Mutating a minibinder against a tRNA ligase phosphodiesterase domain

The target is a tRNA ligase phosphodiesterase domain-containing protein, or possibly one domain of it.

Target sequence: MLKSKFLKTNYMKNFEYYGLFLTEESKTKLKEWLWMNDYDFNNDIIKGTLPENWHLDHCTLLHRSQRTSNFLLEDTLGTTLALYGNLNQPVEINGIGISDKAMAFRCNIPENLCANKIPHITICTFNGGKPVDSNNITEWKDIEPIIVETKLKKR

Starting minibinder, the first template: MSEEEEKKLEIGANIFIIKMNVDSMKSKQNELVSEVFELLDELQKSEDPDKMKEILEEILEKVDLFEDPDGKTKKVIKKHVRKIFKLL

Folding the sequences together gives this model.
């Protein structure tokens, strides 16, 4: 009864996107990795990036614009959020990529659980770029896997 | 929504948790992870509860073979496998 009521309520709500949101500890871990691996050696990324261009926040699983081709995923994410939204989800980061518009970590997400072809966490943007531009990164460098903790959220 | 549709959604949510946690072990134990994903795909396609129970038992056996030093990931996987058992 209570589960059914919550599922109906969450199922009918509008959303902009579902994502796996980094815990604060995981953000710190990734910032330290960037510094130690010469991506932020001179504080050019963290300090030199305007607040509106810094992200390092989440991995999008489903954006509202992708919903018509992804009804099963939307249902899965809505139900999982309702039942297990307080549970941490481990995510493996296995790459880093840079374009003229965005820099992102590449994530390993199980097949069919992310609507993006290359799941990722946008680190920051350049030259008027936006987080969506991370979908256009084509050159990825493999890295030793980093396991981070996230929570499923709806925005 | 029918009781059967709600049960299917709840099974799906538990499969989501299992997949995320199994996948986090992929880089170290790729063959075992692949075997469990194949079983999870079979589970999701099945509509026979007795067959589903057999698949869940096989998943538990494979998960016991995972090397997980603090045991947290295996515990989450096993908990959600058992939640599916209760729905069948």
């Amino acid at each position: 009864m209570l589960k059914s009521k919550f599922l109906k309520t969450n199922y009918m709500k509008n959303f902009e996107y579902y994502g796996l949101f980094l815990t604060e500890e995981s953000k710190t871990k990734l910032k330290e990795w960037l510094w130690m691996n010469d991506y932020d050696f001179n504080n050019d990324i963290i300090k030199g990036t305007l607040p509106e261009n810094w992200h390092l926040d989440h991995c999008t699983l489903l954006h509202r614009s992708q919903r018509t081709s992804n009804f099963l995923l939307e249902d899965t994410l809505g139900t999982t959020l309702a039942l297990y939204g307080n549970l941490n989800q481990p995510v493996e980061i296995n790459g880093i990529g840079i374009s003229d518009k965005a820099m992102a970590f590449r994530c390993n997400i199980p097949e069919n659980l992310c609507a993006n072809k290359i799941p990722h966490i946008t680190i920051c943007t350049f030259n008027g770029g936006k987080p969506v531009d991370s979908n256009n990164i084509t050159e990825w460098k493999d890295i030793e896997p980093i396991i981070v903790e996230t929570k499923l959220k709806k925005r | 929504m029918s009781e059967e549709e709600e049960k299917k959604l709840e099974i799906g949510a538990n499969i989501f948790i299992i997949k995320m946690n199994v996948d986090s072990m992929k880089s170290k134990q790729n063959e075992l992870v692949s075997e469990v994903f194949e079983l999870l795909d079979e589970l999701q396609k099945s509509e026979d509860p007795d067959k589903m129970k057999e698949i869940l038992e096989e998943i538990l056996e494979k998960v016991d073979l995972f090397e997980d030093p603090d045991g947290k990931t295996k515990k989450v996987i096993k908990k959600h496998v058992r939640k599916i058992f209760k729905l069948l």

Every structure and outcome here reflects a computer's prediction of the interface, with nothing measured at the bench.

Trial 1. Q: Binder Lys53, in helix 3, has no steady contact with the target. How should we categorise the prediction for Lys53Arg: affinity-enhancing, affinity-reducing or affinity-neutral? A: Affinity-neutral. Arginine finds no lasting partner either, and exchanging positive side chains away from the interface probably changes little. The template stays as it is.

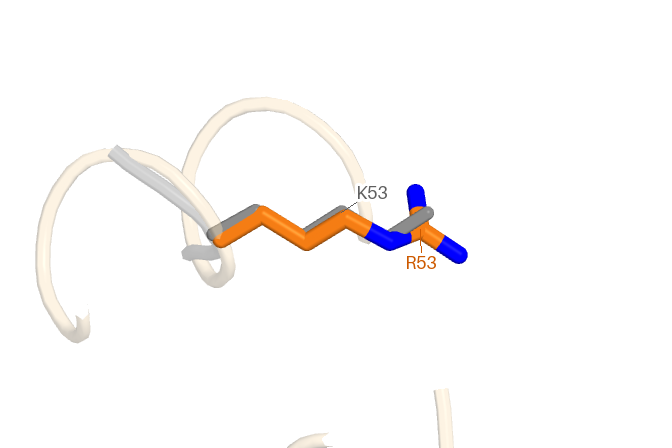
Lys53Arg, with the old side chain gray and the new one orange; target residues, blue in close-ups, are too distant to appear here. Each close-up shows one of several predicted models, with close polar atoms joined by dashes; the discussion ignores those that don't recur across predictions.

Trial 2. Q: Binder Ser27, in helix 1, rests against Pro145 in a target loop. What is the predicted binding consequence of Ser27Met? A: Greatly reduced binding. The binder can no longer be placed on the target with confidence, so there are no new contacts to interpret. A long methionine may not fit where a small serine does. The template keeps Ser27.

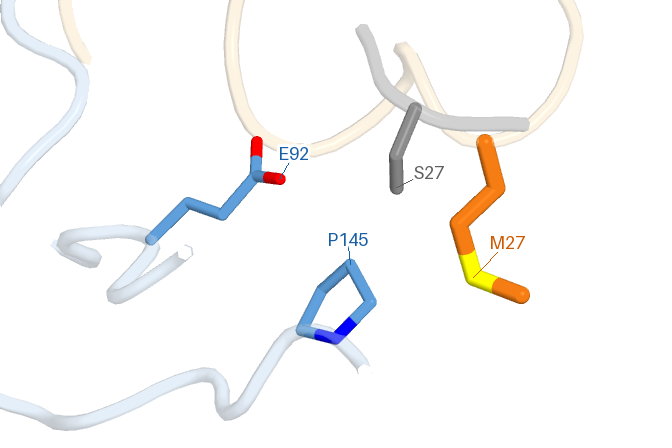
Ser27Met beside target Glu92 and Pro145.

Trial 3. Q: Binder Asn21, in helix 1, lies against Pro90 in a target strand. Is the Asn21Leu variant predicted to lose affinity? A: Yes, modelled affinity is lost, and the mutation is dropped. Leucine still meets Pro90, so the contacts do not explain the loss. Perhaps the flat, polar amide suits this spot better than a branched hydrocarbon.

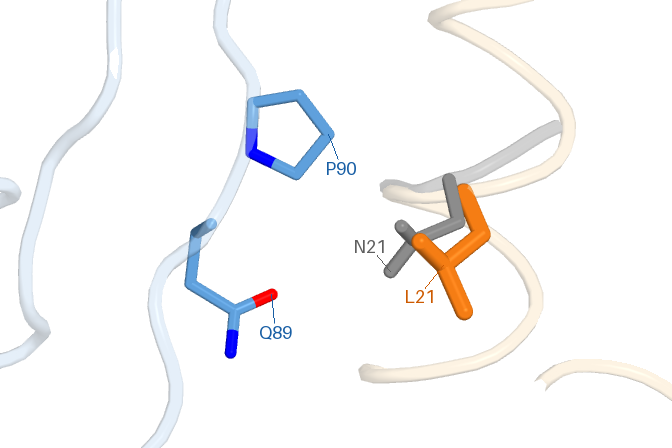
Asn21Leu with target Gln89 and Pro90.

Trial 4. Q: Binder Asp23, in helix 1, hydrogen-bonds to Asn108 and touches Pro110, both target loop residues. Does Asp23Asn help or hurt predicted binding? A: It helps greatly, and this variant becomes the template. Asparagine keeps the Pro110 contact and hydrogen-bonds to the backbone of Asn108. It has nearly the shape of aspartate, but is uncharged and can donate a hydrogen bond as well as accept one. Either difference could make it a better partner for this loop.

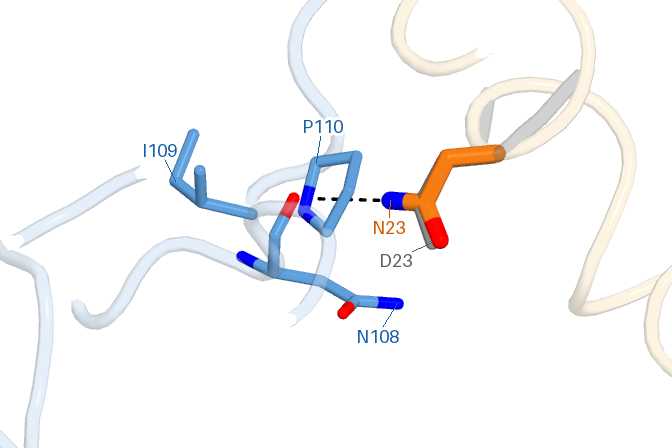
Asp23Asn next to target Asn108, Ile109 and Pro110.

Trial 5. Q: Binder Phe37 reaches from helix 2 to target Pro110. Say we put Phe37Leu into the template: gain, loss or no real change in computed binding? A: Gain, and Leu37 joins Asn23 in the template. Leucine has no steady target contact, but elsewhere binder Ser27 acquires a hydrogen bond to target Glu92. Removing the bulky ring may let helix 1 settle more favorably against the target.

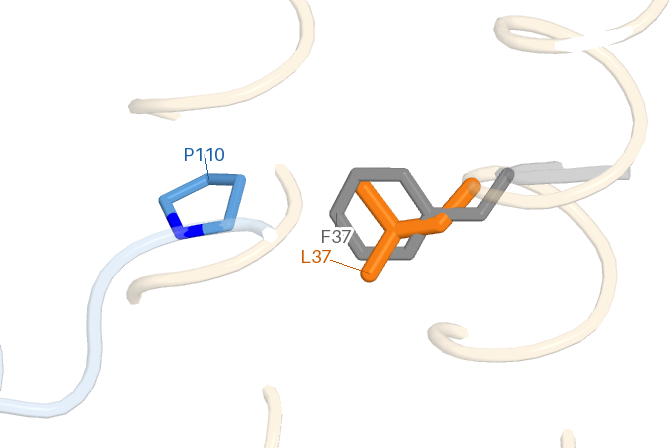
Phe37Leu and target Pro110.

Trial 6. Q: Binder Lys83, in helix 4, leans on Tyr84 in a target helix. Is Lys83Glu predicted to be affinity-enhancing, affinity-reducing or affinity-neutral? A: Affinity-reducing. Glutamate only grazes Tyr84. A long, positively charged lysine plausibly suits an aromatic ring better than a shorter, negative side chain does. The template keeps Lys83.

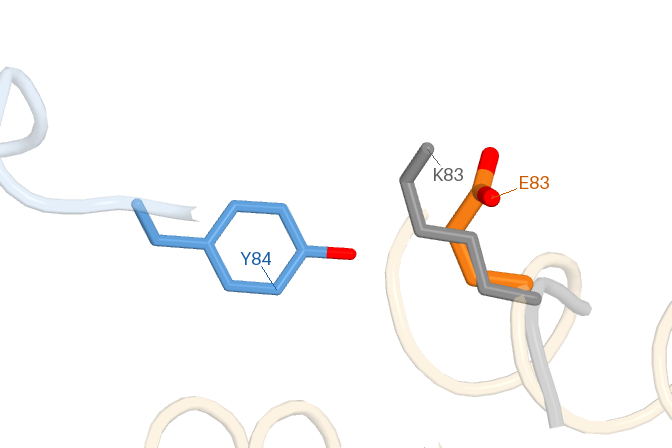
Lys83Glu alongside target Tyr84.

Trial 7. Q: Binder Met25 belongs to helix 1 but makes no lasting contact with the target. How would you summarise the modelled consequence of Met25Lys? A: Enhanced binding is predicted, and Lys25 enters the template. Lysine does not engage the target either, so the contacts leave the gain unexplained. One possibility is that a charged, helix-friendly residue suits a position away from the interface better than an oily one.

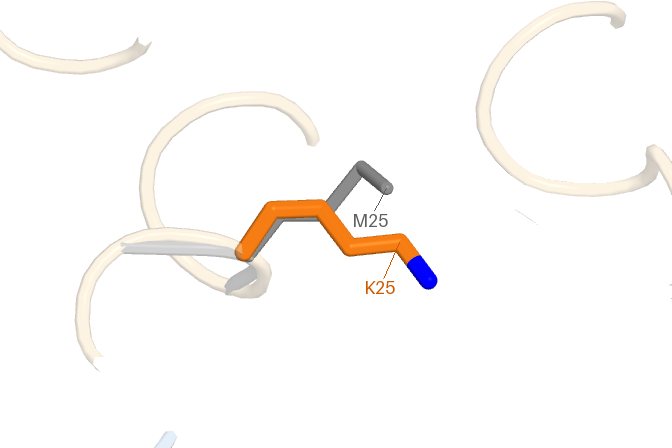
Met25Lys, with no target residue near enough to draw.

Trial 8. Q: Binder Glu10, in helix 1, sits against Leu83 in a target helix. Does the Glu10Lys variant lose predicted affinity? A: No, computed affinity is preserved. Lysine just brushes target Thr79 and Leu83. Tolerance of a charge reversal suggests that this position contributes little through its charge. With no gain, the template retains Glu10.

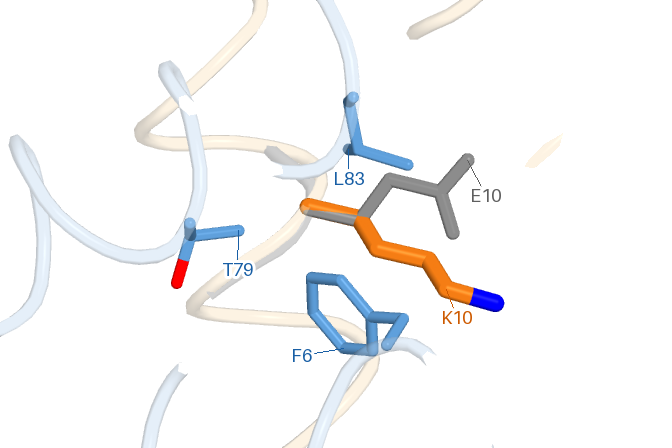
Glu10Lys with target Phe6, Thr79 and Leu83.

Trial 9. Q: Binder Met20, in helix 1, nestles against target Pro110 and Leu113. Does Met20Asp help or hurt modelled binding? A: It hurts badly, and no reliable arrangement of the complex emerges. The likely cause is that aspartate removes a flexible, nonpolar side chain and brings a charge into a hydrophobic patch, where shedding water is costly. The template keeps Met20.

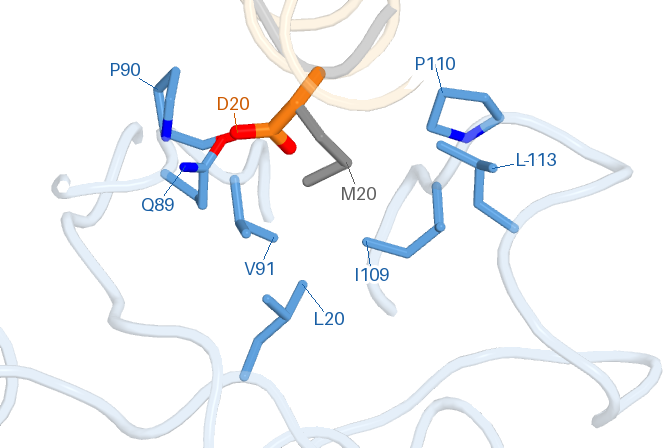
Met20Asp, laid onto the template's pose, among target residues including Leu20, Val91, Ile109, Pro110 and Leu113.

Trial 10. Q: Binder Met52, in helix 3, has no regular partner on the target. Suppose we introduce Met52Gln: gain, loss or no real change in predicted binding? A: No real change. Glutamine also stays out of the interface, which probably explains why added polarity matters so little. The mutation is not carried forward.

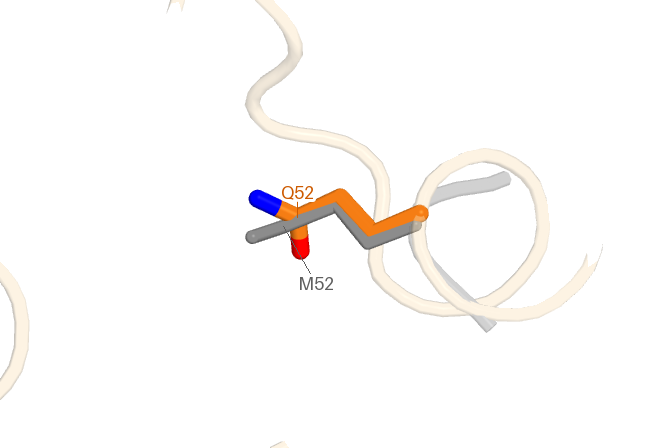
Met52Gln, with the target too far away to be shown.

Trial 11. Q: Binder Asp41, in helix 2, makes no consistent target contact. Which category fits the prediction for Asp41Glu: affinity-enhancing, affinity-reducing or affinity-neutral? A: Affinity-neutral. The longer side chain skims target Glu111 and Asn112, apparently too lightly to matter. The template is unchanged.

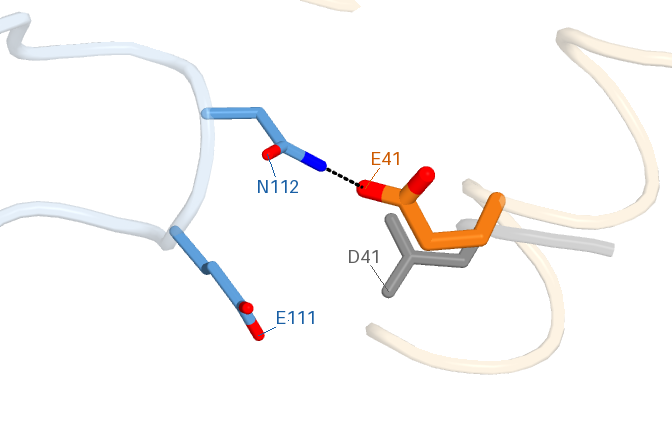
Asp41Glu near target Glu111 and Asn112.

Trial 12. Q: In the template, binder Leu9 of helix 1 lies against Asp75 and Thr79 of a target helix. What binding consequence is computed for Leu9Ser? A: Essentially unaltered binding. Serine still touches Thr79 and now hydrogen-bonds to Asp75. On this polar stretch, the new bond may offset the lost nonpolar surface. The template retains Leu9.

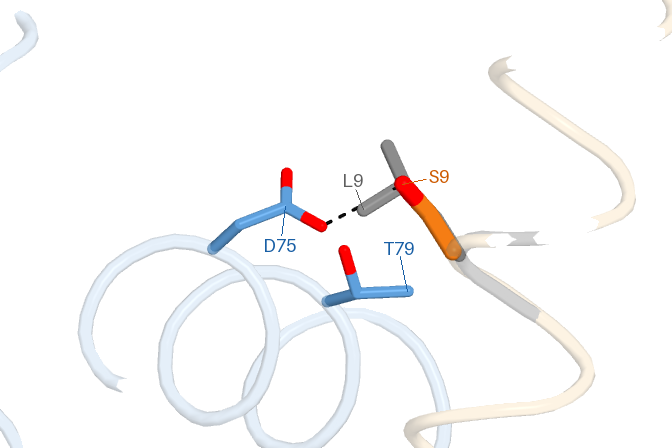
Leu9Ser facing target Asp75 and Thr79.

Trial 13. Q: Binder His80, in helix 4, contacts target Tyr84. Is the His80Phe variant expected to lose affinity? A: No, predicted affinity holds about level. Phenylalanine keeps the Tyr84 contact and also reaches Leu87 in a target loop. One modest ring seems able to stand in for another, with no evident benefit from the added contact. His80 stays in the template.

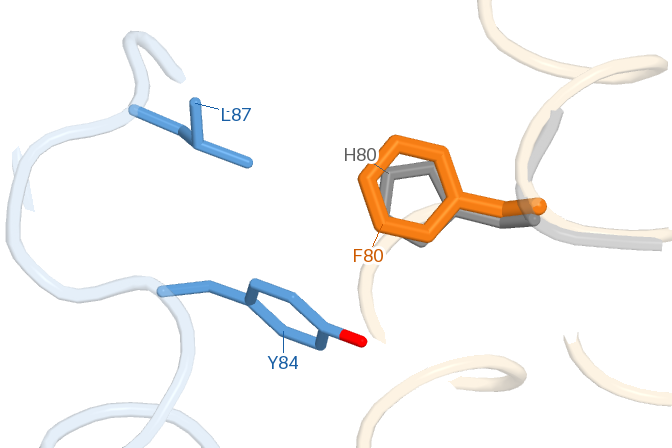
His80Phe with target Tyr84 and Leu87.

Trial 14. Q: Binder Ala13, in helix 1, meets Thr79, Thr80 and Tyr84 along a target helix. Does Ala13Lys help or hurt computed binding? A: It hurts severely and is discarded. Lysine touches target Thr79, Leu83 and Tyr84, but no longer Thr80. Nearby binder residues lose packing too: Leu9 against target Asp75, Glu10 against target Leu83, and Asn14 against target Tyr84. This suggests that a long side chain wedges apart helices that alanine allows to lie close together.

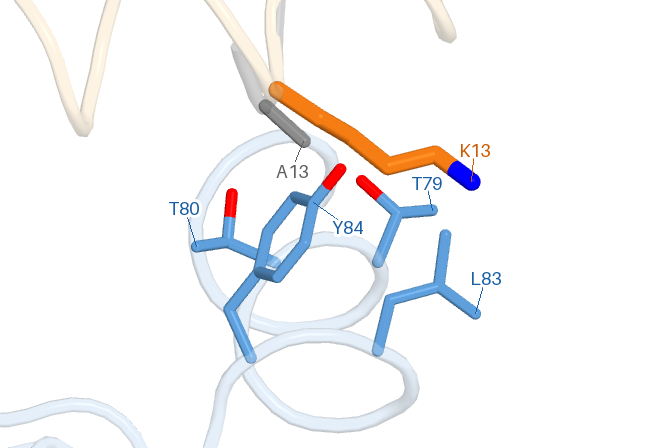
Ala13Lys amid target Thr79, Thr80, Leu83 and Tyr84.

Trial 15. Q: Binder Ser24, in helix 1, touches target Pro90. Say we make Ser24Thr: gain, loss or no real change in modelled binding? A: No real change. Threonine keeps Pro90 and also reaches Ile147 in a target strand. There appears to be room for its extra methyl group but little reward, and the template keeps Ser24.

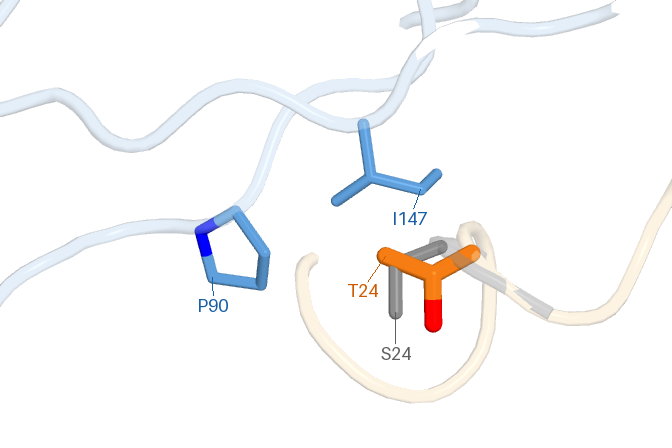
Ser24Thr beside target Pro90 and Ile147.

Trial 16. Q: Binder Phe16, in helix 1, is surrounded by target Leu61, Thr76, Leu77, Thr80, Gln89 and Leu113. Would you class the predicted effect of Phe16Tyr as affinity-enhancing, affinity-reducing or affinity-neutral? A: Affinity-reducing. Tyrosine loses Leu61 and Gln89 while keeping the other contacts. Its hydroxyl makes no hydrogen bond to the target, and probably shifts the ring within a leucine-lined pocket better suited to plain hydrocarbon. Phe16 remains in the template.

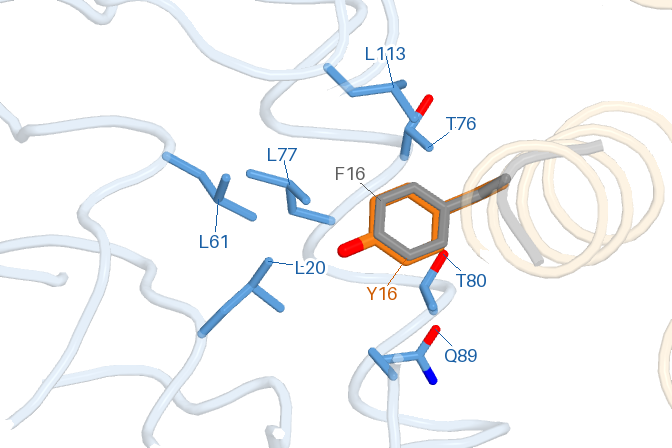
Phe16Tyr among target Leu20, Leu61, Thr76, Leu77, Thr80, Gln89 and Leu113.

Trial 17. Q: Return to binder His80 in helix 4, resting on target Tyr84. Does the His80Trp variant lose computed affinity? A: Yes, predicted affinity falls, so histidine stays. Tryptophan touches target Tyr84 and Leu87, just as phenylalanine does, but binder Leu9 loses contact with target Asp75. Since phenylalanine is tolerated, the likely problem is the bulk of the double ring, which may nudge the binder out of position.

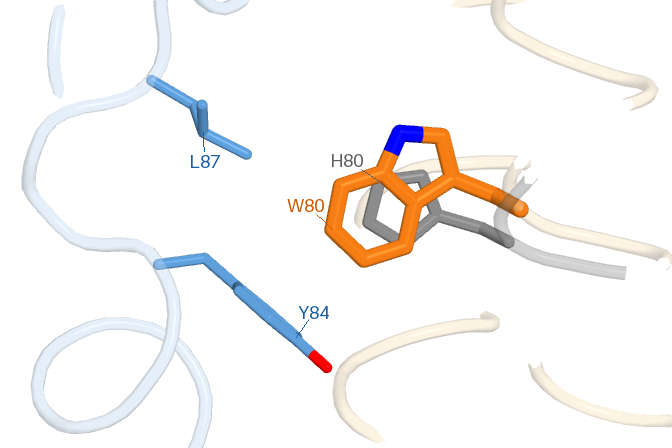
His80Trp next to target Tyr84 and Leu87.

Trial 18. Q: Binder Ile17, in helix 1, presses against target Tyr84. Does Ile17Arg help or hurt predicted binding? A: Neither. Arginine lies along target Tyr84, Leu87 and Gln89, and hydrogen-bonds to Gln89 and the backbone of Asn88. Meanwhile binder Phe16 loses touch with Gln89. That loss, together with the cost of ordering and dehydrating a long, charged side chain, may cancel the new interactions. The template keeps Ile17.

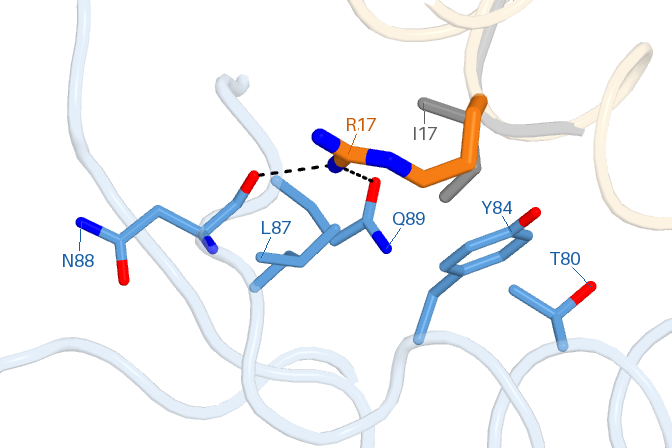
Ile17Arg with target Thr80, Tyr84, Leu87, Asn88 and Gln89.

The best design overall is the template carrying Asp23Asn + Met25Lys + Phe37Leu. It is predicted to bind far better than the starting design, and its interface is modelled with confidence.

Final sequence: MSEEEEKKLEIGANIFIIKMNVNSKKSKQNELVSEVLELLDELQKSEDPDKMKEILEEILEKVDLFEDPDGKTKKVIKKHVRKIFKLL

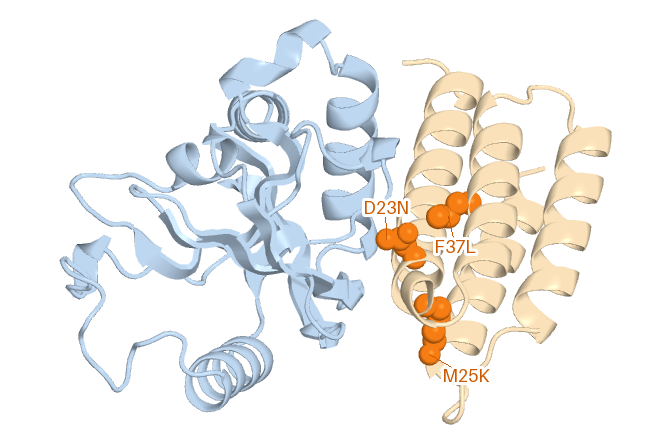
The whole final complex, with the target pale blue, the binder pale orange and the side chains of Asp23Asn + Met25Lys + Phe37Leu as orange spheres.

What, then, does this target want from a binder? The predictions favor an interface carried mainly by helix 1. At its centre are a small residue at binder position 13, close against the target helix; phenylalanine at 16, in the pocket lined by target Leu61, Leu77 and Leu113; and a nonpolar side chain such as methionine at 20, against target Pro110 and Leu113. Further along, they favor compact, uncharged polar residues: asparagine at 21 by target Pro90, asparagine at 23 bonding to target Asn108, and serine at 27 by target Glu92 and Pro145.

Target Tyr84 gathers binder Asn14 and Ile17 together with helix 4, where the predictions favor histidine or phenylalanine at 80 and lysine over glutamate at 83. Outside direct contact, they prefer lysine at binder position 25 and leucine at 37. Binder positions 9, 10, 17 and 24 accept the alternatives tried, although extra contacts there bring no computed gain.

The changes to avoid, on these predictions, are long side chains at binder positions 13 and 27, a negative charge at 20, 23 or 83, a ring hydroxyl at 16, leucine at 21 and a ring as large as tryptophan at 80.